User: The target is an antitoxin SocA-like Panacea domain-containing protein from Bacteroidota, possibly just one domain: MPYSAAVIAYAFVKRGIKEGKPVTQMKLQKMVYFAHGYHLAMYGAPLIEEEFEAWKYGPVIPSIYRRYQLYGSEEINDLELIFDVSDLETALLNLSYEAHDAIDYTWEATKNLSAVQLSAWTHKAGSPWAEAFKPDVKSIPIKNDRIGQYFTGFLSN
The starting design is an 87-residue minibinder: NNSSANDLFKKIQKEFEDDEDFLIFILLFLDIIDEFDVDVENLDEEDLEELVDKVEEYMKEEFGFSEEDAKEFAENFKEFVEKLKKQ

The two are predicted to dock like this:
């Protein structure tokens, strides 16, 4: 069963605080995207229940932005502005082994990369975003099958 | 300074609260300023023009923007930096 993107995003926020590497909103979007792609490639199933949308600046889950918008441009150093923390904590206890693997792999692969570097990477020619994106069309979904195919090739190296 | 940049973002957020695509776009400008290690307070006009040229090329080379889109992005970025300097 896929998870709410909010739970997966929250996992990365907590990891950042714990390791002294707090994330920003923009970096969070790309980490969730990477984890979802990893899970699709490795396990053949979506990690999150939402679909990524092809926005001008990369793959986006709008609900992640809305949940973390009160932090603005700042690093997420605490949990004070996060809604429903008790429910998110409970949901974290129910993460599968496969979800943990995707989160752990993604954290190690991306923790030292900037949000700009990750965003640029999502724009590469032949990427799932590049195939879906159309100027002047809002909210185009990026298909999970394409994300999974892309990450399968990426992770084989 | 996170506080100054975040103050500007919150002013823009209040004015454009229903345009989420635009607000995420502004966050990208702030991330670019950080990526290029820009000292906004001490940026003179010549340094600003050089920065804008670098950003334009970065958007073409790394983000795959067309010549037109990269130029438009760089001009909007320049205006944003000028507003941030006024802070």
């Amino acid at each position: 069963m896929p998870y709410s993107a909010a739970v997966i995003a929250y996992a990365f926020v907590k990891r950042g605080i714990k390791e002294g590497k707090p994330v920003t909103q923009m970096k969070l979007q790309k980490m969730v995207y990477f984890a979802h792609g990893y899970h699709l490639a490795m396990y053949g199933a979506p990690l999150i229940e939402e679909e990524f949308e092809a926005w001008k600046y990369g793959p986006v889950i709008p609900s992640i932005y809305r949940r973390y918008q009160l932090y603005g441009s700042e690093e997420i150093n605490d949990l004070e502005l996060i809604f429903d923390v008790s429910d998110l904590e409970t949901a974290l206890l129910n993460l599968s082994y496969e979800a943990h693997d995707a989160i752990d792999y993604t954290w190690e692969a991306t923790k030292n990369l900037s949000a700009v570097q990750l965003s640029a990477w999502t724009h590469k020619a032949g990427s799932p975003w590049a195939e879906a994106f159309k100027p002047d069309v809002k909210s185009i979904p990026i298909k999970n099958d394409r994300i999974g195919q892309y990450f399968t090739g990426f992770l084989s190296n | 300074n996170n506080s100054s940049a975040n103050d500007l973002f919150k002013k823009i957020q209040k004015e454009f609260e229903d345009d989420e695509d635009f607000l995420i776009f502004i966050l990208l400008f702030l991330d670019i300023i950080d990526e290029f290690d820009v000292d906004v307070e001490n940026l003179d006009e010549e340094d600003l023009e050089e920065l804008v040229d670098k950003v334009e090329e970065y958007m073409k080379e790394e983000f795959g923007f067309s010549e037109e889109d990269a130029k438009e992005f760089a001009e909007n970025f320049k205006e944003f930096v000028e507003k941030l300097k006024k802070q």
How does it sit?

Reply: Structures and effects on binding are all computed here, not measured. The binder's helix 2 lies across the target's Met26, Trp55, Tyr57 and Tyr65. Helix 1 meets target residues Gly72 to Glu74, and helix 3 meets the helix carrying Val116 and His123.

User: What do Leu27→Val, Phe65→Lys and Phe73→Leu do together?

Reply: The design comes out far behind in the prediction, with no reliable placement. Originally Leu27 touches the target's Met26 and Ser73, and both phenylalanines touch its Tyr57. Losing nonpolar bulk may hurt, but no single mutation can be blamed.

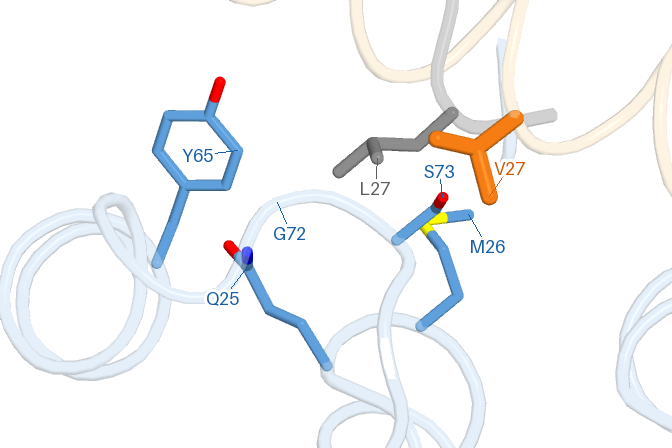
Leu27→Val near target Met26 and Ser73, with the old side chain gray, the new one orange and target residues blue. Each close-up shows one of several predicted models, with close polar atoms joined by dashes; the discussion ignores those that don't recur across predictions.

User: And Phe25→Lys, in helix 2?

Reply: It comes out ahead and becomes the reference. Lysine rests against the target's Tyr57, as phenylalanine does, and binder Leu27 gains target Gln25. Lysine's long stem may cover the ring while its charge stays in water, though the contacts don't settle why that helps.

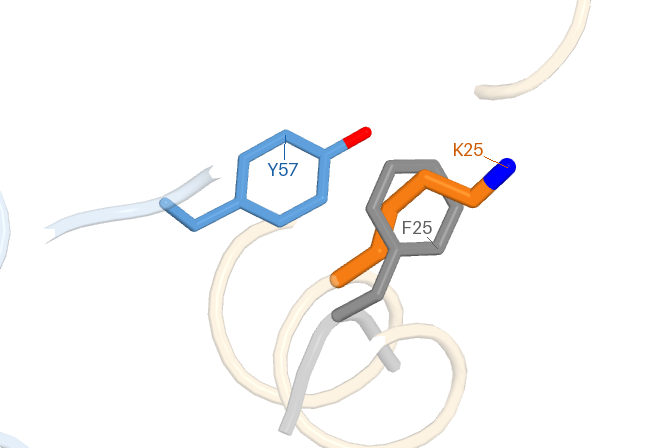
Phe25→Lys beside target Tyr57.

User: What about Asn6→Leu, in helix 1?

Reply: The prediction puts it behind. Asparagine hydrogen-bonds to the target's Ser73 and Glu74, while leucine only leans on Glu74. This loop probably needs a polar partner.

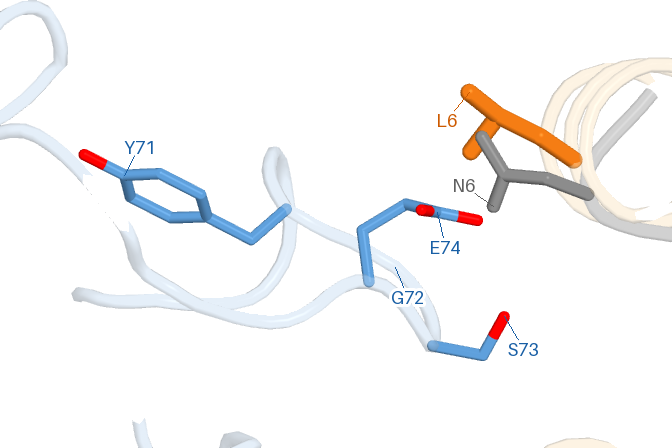
Asn6→Leu beside target Ser73 and Glu74.

User: Asn1→Ser with Gly64→Asn?

Reply: This design comes out ahead and is the new reference. Position 1 has no stable target contact either way. Asn64, in a loop, adds a hydrogen bond to the backbone of target His123 that glycine lacks, making it the likelier contributor, though neither mutation appears alone.

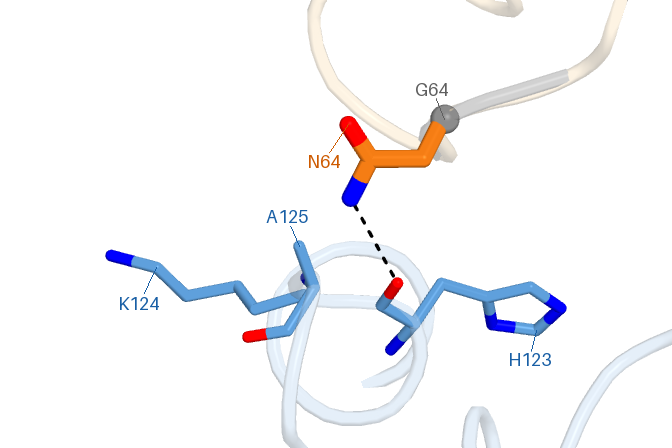
Gly64→Asn near target His123.

User: How about Phe9→Met and Asn64→Tyr?

Reply: They fall far behind in the prediction. Methionine keeps the contact with target Gly72, while tyrosine trades the backbone hydrogen bond for packing against target His123 and Lys124. That trade may be costly, but methionine could share the blame.

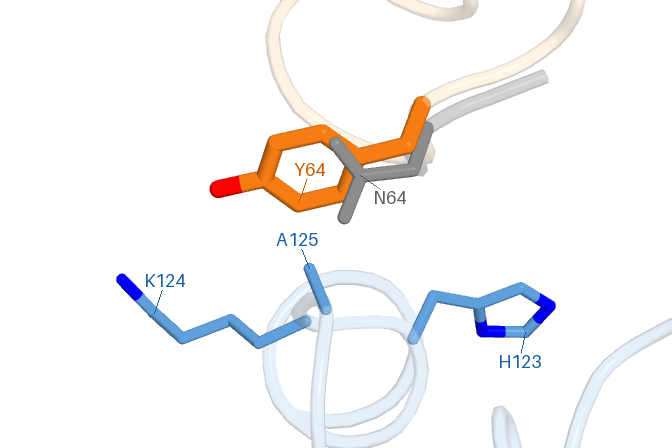
Asn64→Tyr near target His123 and Lys124.

User: Phe9→Tyr on its own?

Reply: It comes out about level, so the reference stays. Either ring lies on the target's Gly72, whose lack of a side chain leaves room for a flat neighbor. The hydroxyl adds no evident bond.

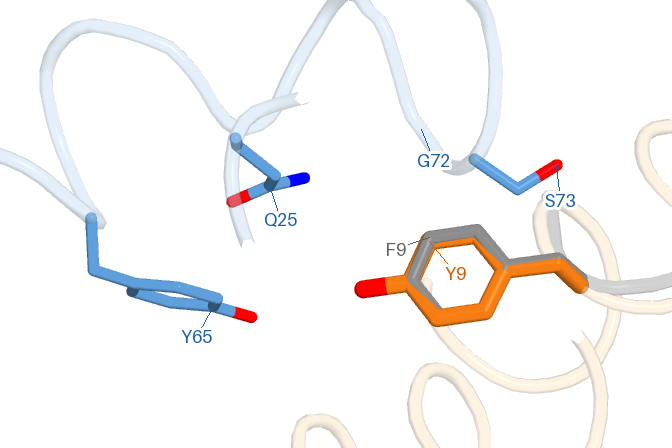
Phe9→Tyr beside target Gly72.

User: Ile32→Phe, in helix 2?

Reply: The prediction places it ahead, and it is carried forward. Isoleucine only grazes the target's Val116, whereas the longer phenylalanine settles against it, plausibly burying more nonpolar surface. Binder Asp31 also gains target Ala115.

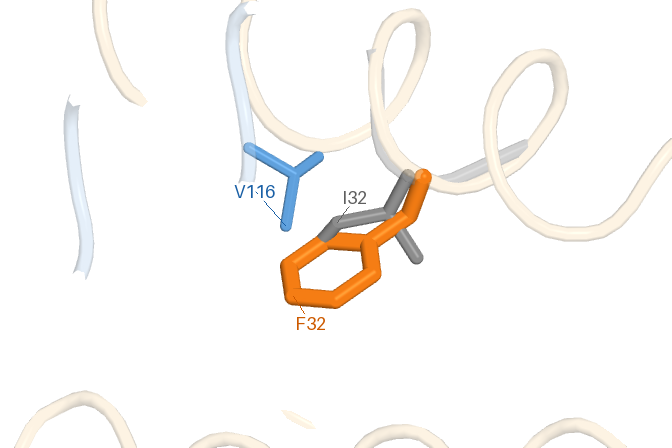
Ile32→Phe beside target Val116.

User: What of Ile24→Phe, Leu30→Thr and Glu35→Asp?

Reply: Together they come out ahead, and all join the reference. Phe24 keeps the target's Met26, Trp55 and Tyr65, giving up Tyr57 but reaching Gln29 and Val60; a ring plausibly suits this largely aromatic pocket. Thr30 sits against target Ser73, which leucine only brushes. Asp35 retains the hydrogen bond to target Ser114 and now also packs against it. The credit can't be divided.

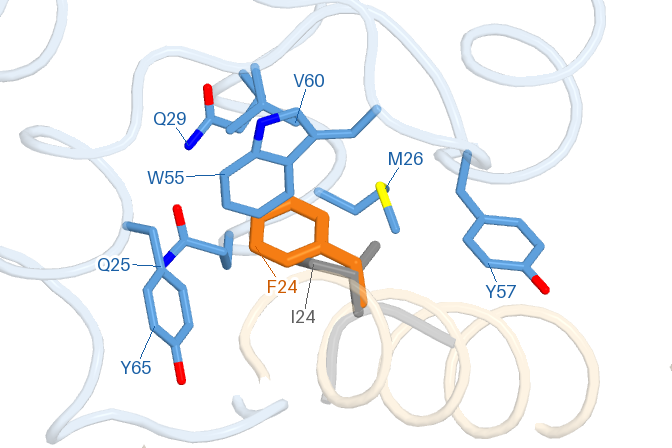
Ile24→Phe among target Met26, Gln29, Trp55, Val60 and Tyr65.

User: Asp18→Gly with Glu20→Leu?

Reply: The result is far behind, without a dependable predicted pose. In the reference, Glu20 lies against the target's Trp55 and Tyr65 and forms a salt bridge with Arg66, which leucine cannot do. Asp18 has no lasting target contact, but glycine might loosen its loop. The contacts leave the cause open.

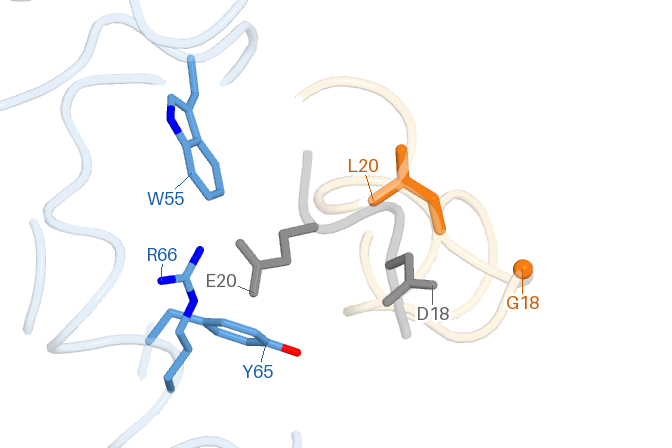
Glu20→Leu and Asp18→Gly, overlaid on the earlier pose, with target Trp55, Tyr65 and Arg66.

User: Glu20→Pro, Asp35→Thr and Glu62→Asp?

Reply: This set lands far behind in the prediction. Pro20 keeps target Trp55 but loses Tyr65 and Arg66, and Thr35 loses the hydrogen bond to target Ser114. Position 62, in helix 3, stays marginal. Proline may also disturb helix 2, though the effects can't be separated.

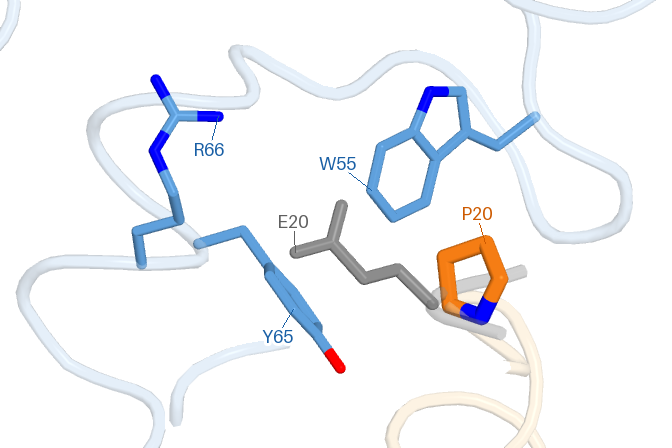
Glu20→Pro near target Trp55, Tyr65 and Arg66.

User: What does Leu28→Lys do?

Reply: It comes out far behind, and the prediction finds no convincing pose. Leucine sits against both the target's Tyr57 and Val116, so lysine would probably bury a charge in a nonpolar spot.

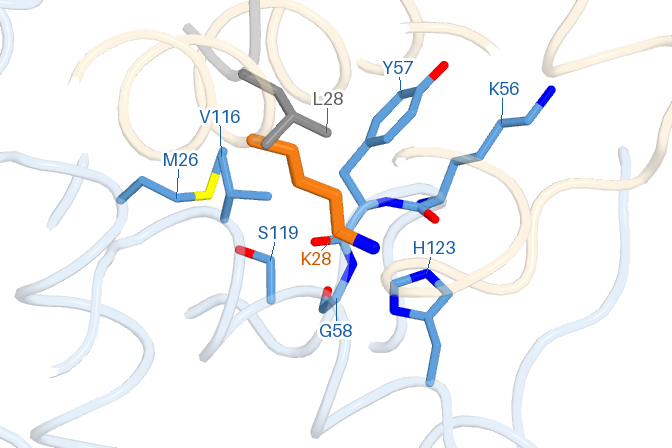
Leu28→Lys, overlaid on the earlier pose, near target Tyr57 and Val116.

User: And Asn6→Arg?

Reply: It trails the reference in the prediction. Arginine touches the target's Ser73 and Glu74 but loses asparagine's hydrogen bonds, and a new salt bridge from binder Lys10 to Glu74 doesn't compensate. With leucine also behind, the inference is that a short, well-placed amide matters more than polarity alone.

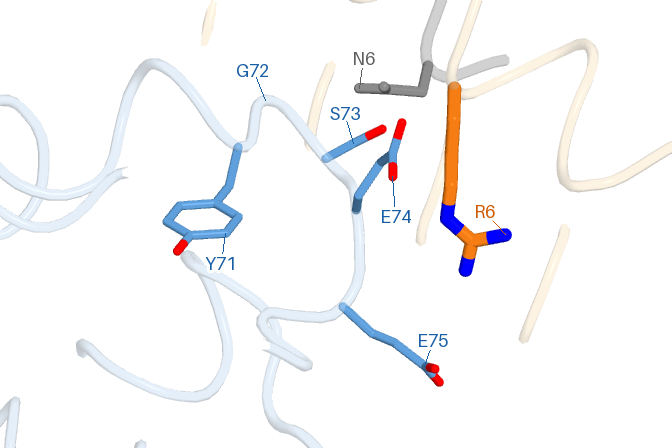
Asn6→Arg beside target Ser73 and Glu74.

User: Leu27→Lys?

Reply: That design comes out far behind. The side chain moves from the target's Gln25 and Ser73 to Thr24, Met26 and Ala115, and binder Asn6 loses its bonds to Ser73. Leucine's shape and nonpolar character seem to help seat this region.

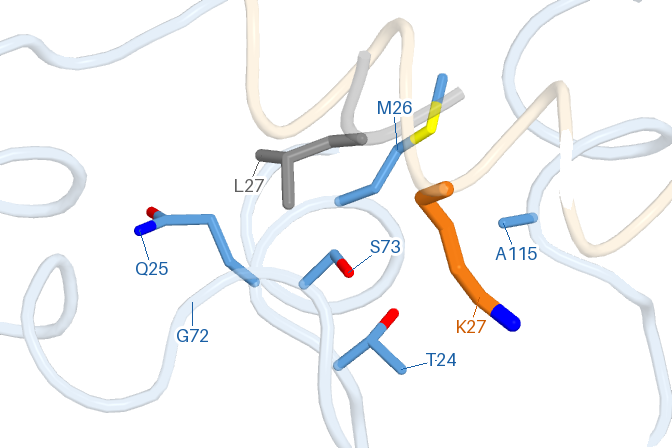
Leu27→Lys among target Thr24, Met26, Ser73 and Ala115.

User: What about Glu20→Leu with Asp31→Ala?

Reply: The prediction is essentially unchanged, and neither is kept. Leu20 gives up the salt bridge to target Arg66 but holds Trp55 and Tyr65 and adds Pro62. Ala31 only skims target Ala115, where aspartate packs. The salt bridge therefore looks dispensable, casting suspicion on Asp18→Gly in the earlier pair.

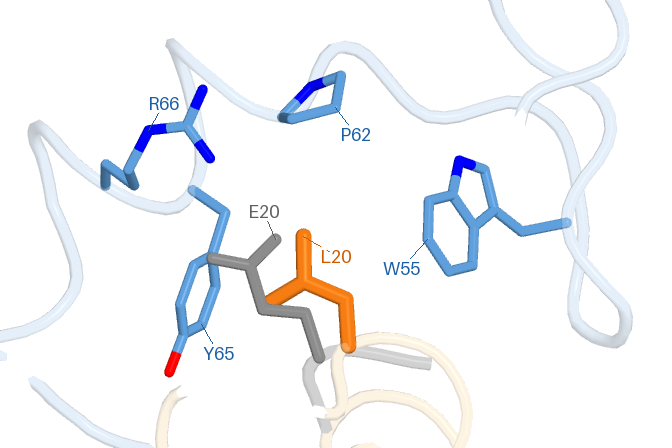
Glu20→Leu near target Trp55, Pro62, Tyr65 and Arg66.

User: Asp21→Glu and Phe24→Met?

Reply: They come out roughly even with the reference, which stays. Glu21 leaves target Trp55 but preserves the hydrogen bond to Lys56's backbone. Met24 loses target Gln29 and Val60 while keeping Met26, Trp55 and Tyr65, so a flexible nonpolar chain apparently serves too.

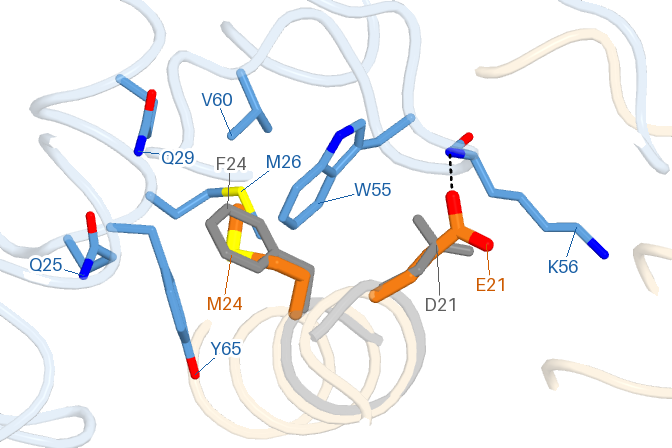
Phe24→Met and Asp21→Glu near target Met26, Trp55, Lys56 and Tyr65.

User: Lys10→Leu, in helix 1?

Reply: It makes no clear difference in the prediction and isn't kept. Lysine's hydrogen bond to the backbone of target Leu70 gives way to glancing contacts, suggesting that bond contributes little.

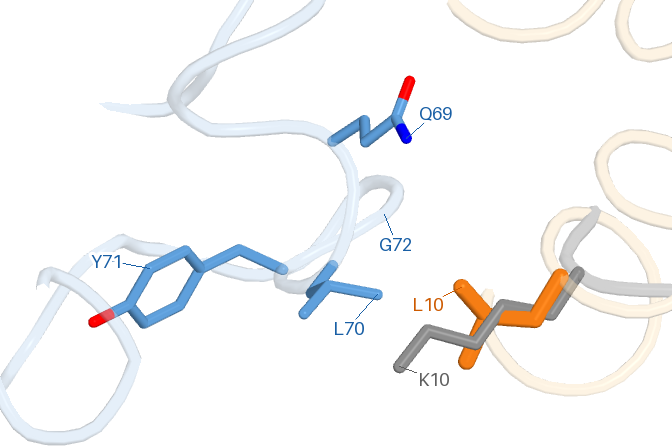
Lys10→Leu near target Gln69, Leu70 and Gly72.

User: Gln13→Tyr, Phe24→Trp and Tyr58→Ser?

Reply: The combination comes out far behind. Tyr13 bonds to target Gln69 but loses glutamine's hydrogen bond to Tyr65, and Ser58, in helix 3, scarcely reaches target Val116, which tyrosine covers. Trp24 additionally touches target Gln25 and Tyr57, yet binder Asp21 loses Trp55 and Lys56. Crowding is possible, but no mutation is isolated.

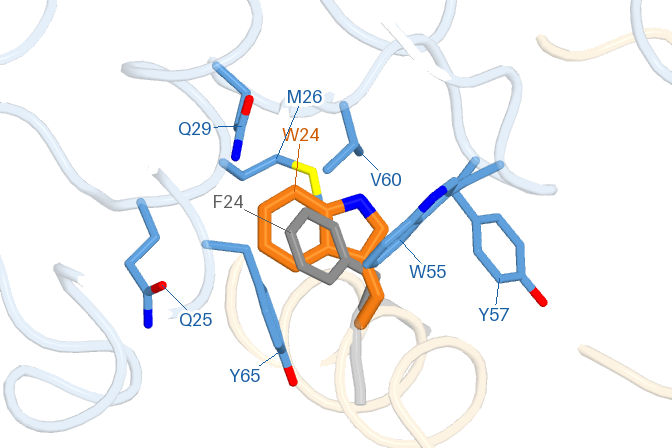
Phe24→Trp among target Gln25, Met26, Trp55, Tyr57 and Tyr65.

User: Which design is best overall, and what does this target want?

Reply: The best carries Asn1→Ser, Ile24→Phe, Phe25→Lys, Leu30→Thr, Ile32→Phe, Glu35→Asp and Gly64→Asn. It comes out far ahead of the start, with a confidently predicted interface: SNSSANDLFKKIQKEFEDDEDFLFKILLFTDFIDDFDVDVENLDEEDLEELVDKVEEYMKEEFNFSEEDAKEFAENFKEFVEKLKKQ

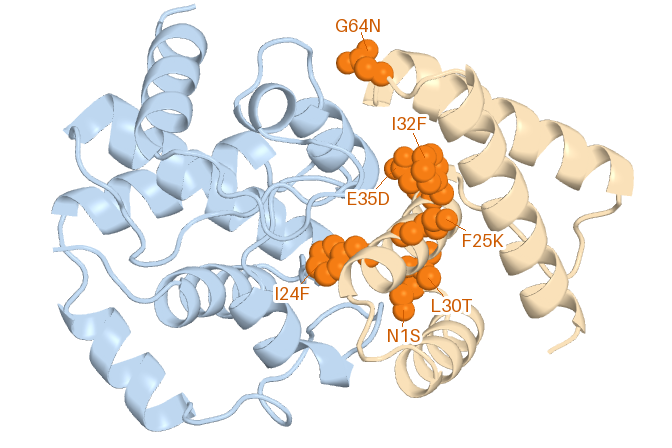
The final complex, with the target pale blue, the binder pale orange and side chains that differ from the start as orange spheres.

The predictions favor a nonpolar center on helix 2: phenylalanine, or perhaps methionine, at 24 in the target's Met26, Trp55 and Tyr65 pocket, leucines at 27 and 28, and phenylalanine at 32 against target Val116. Lysine is preferred to phenylalanine at 25, and either phenylalanine or tyrosine suits 9.

Around that center they favor short hydrogen-bonding side chains: Asn6 for target Ser73 and Glu74 and, less certainly, Asn64 for the target's His123 backbone and Asp35 for its Ser114. Binder positions 10, 20, 21 and 31 appear more tolerant.

They disfavor lysine at 27 or 28 and leucine or arginine at 6. Gly18, Pro20, Trp24 and Tyr64 in the binder also warrant caution, though each falls behind only alongside other mutations.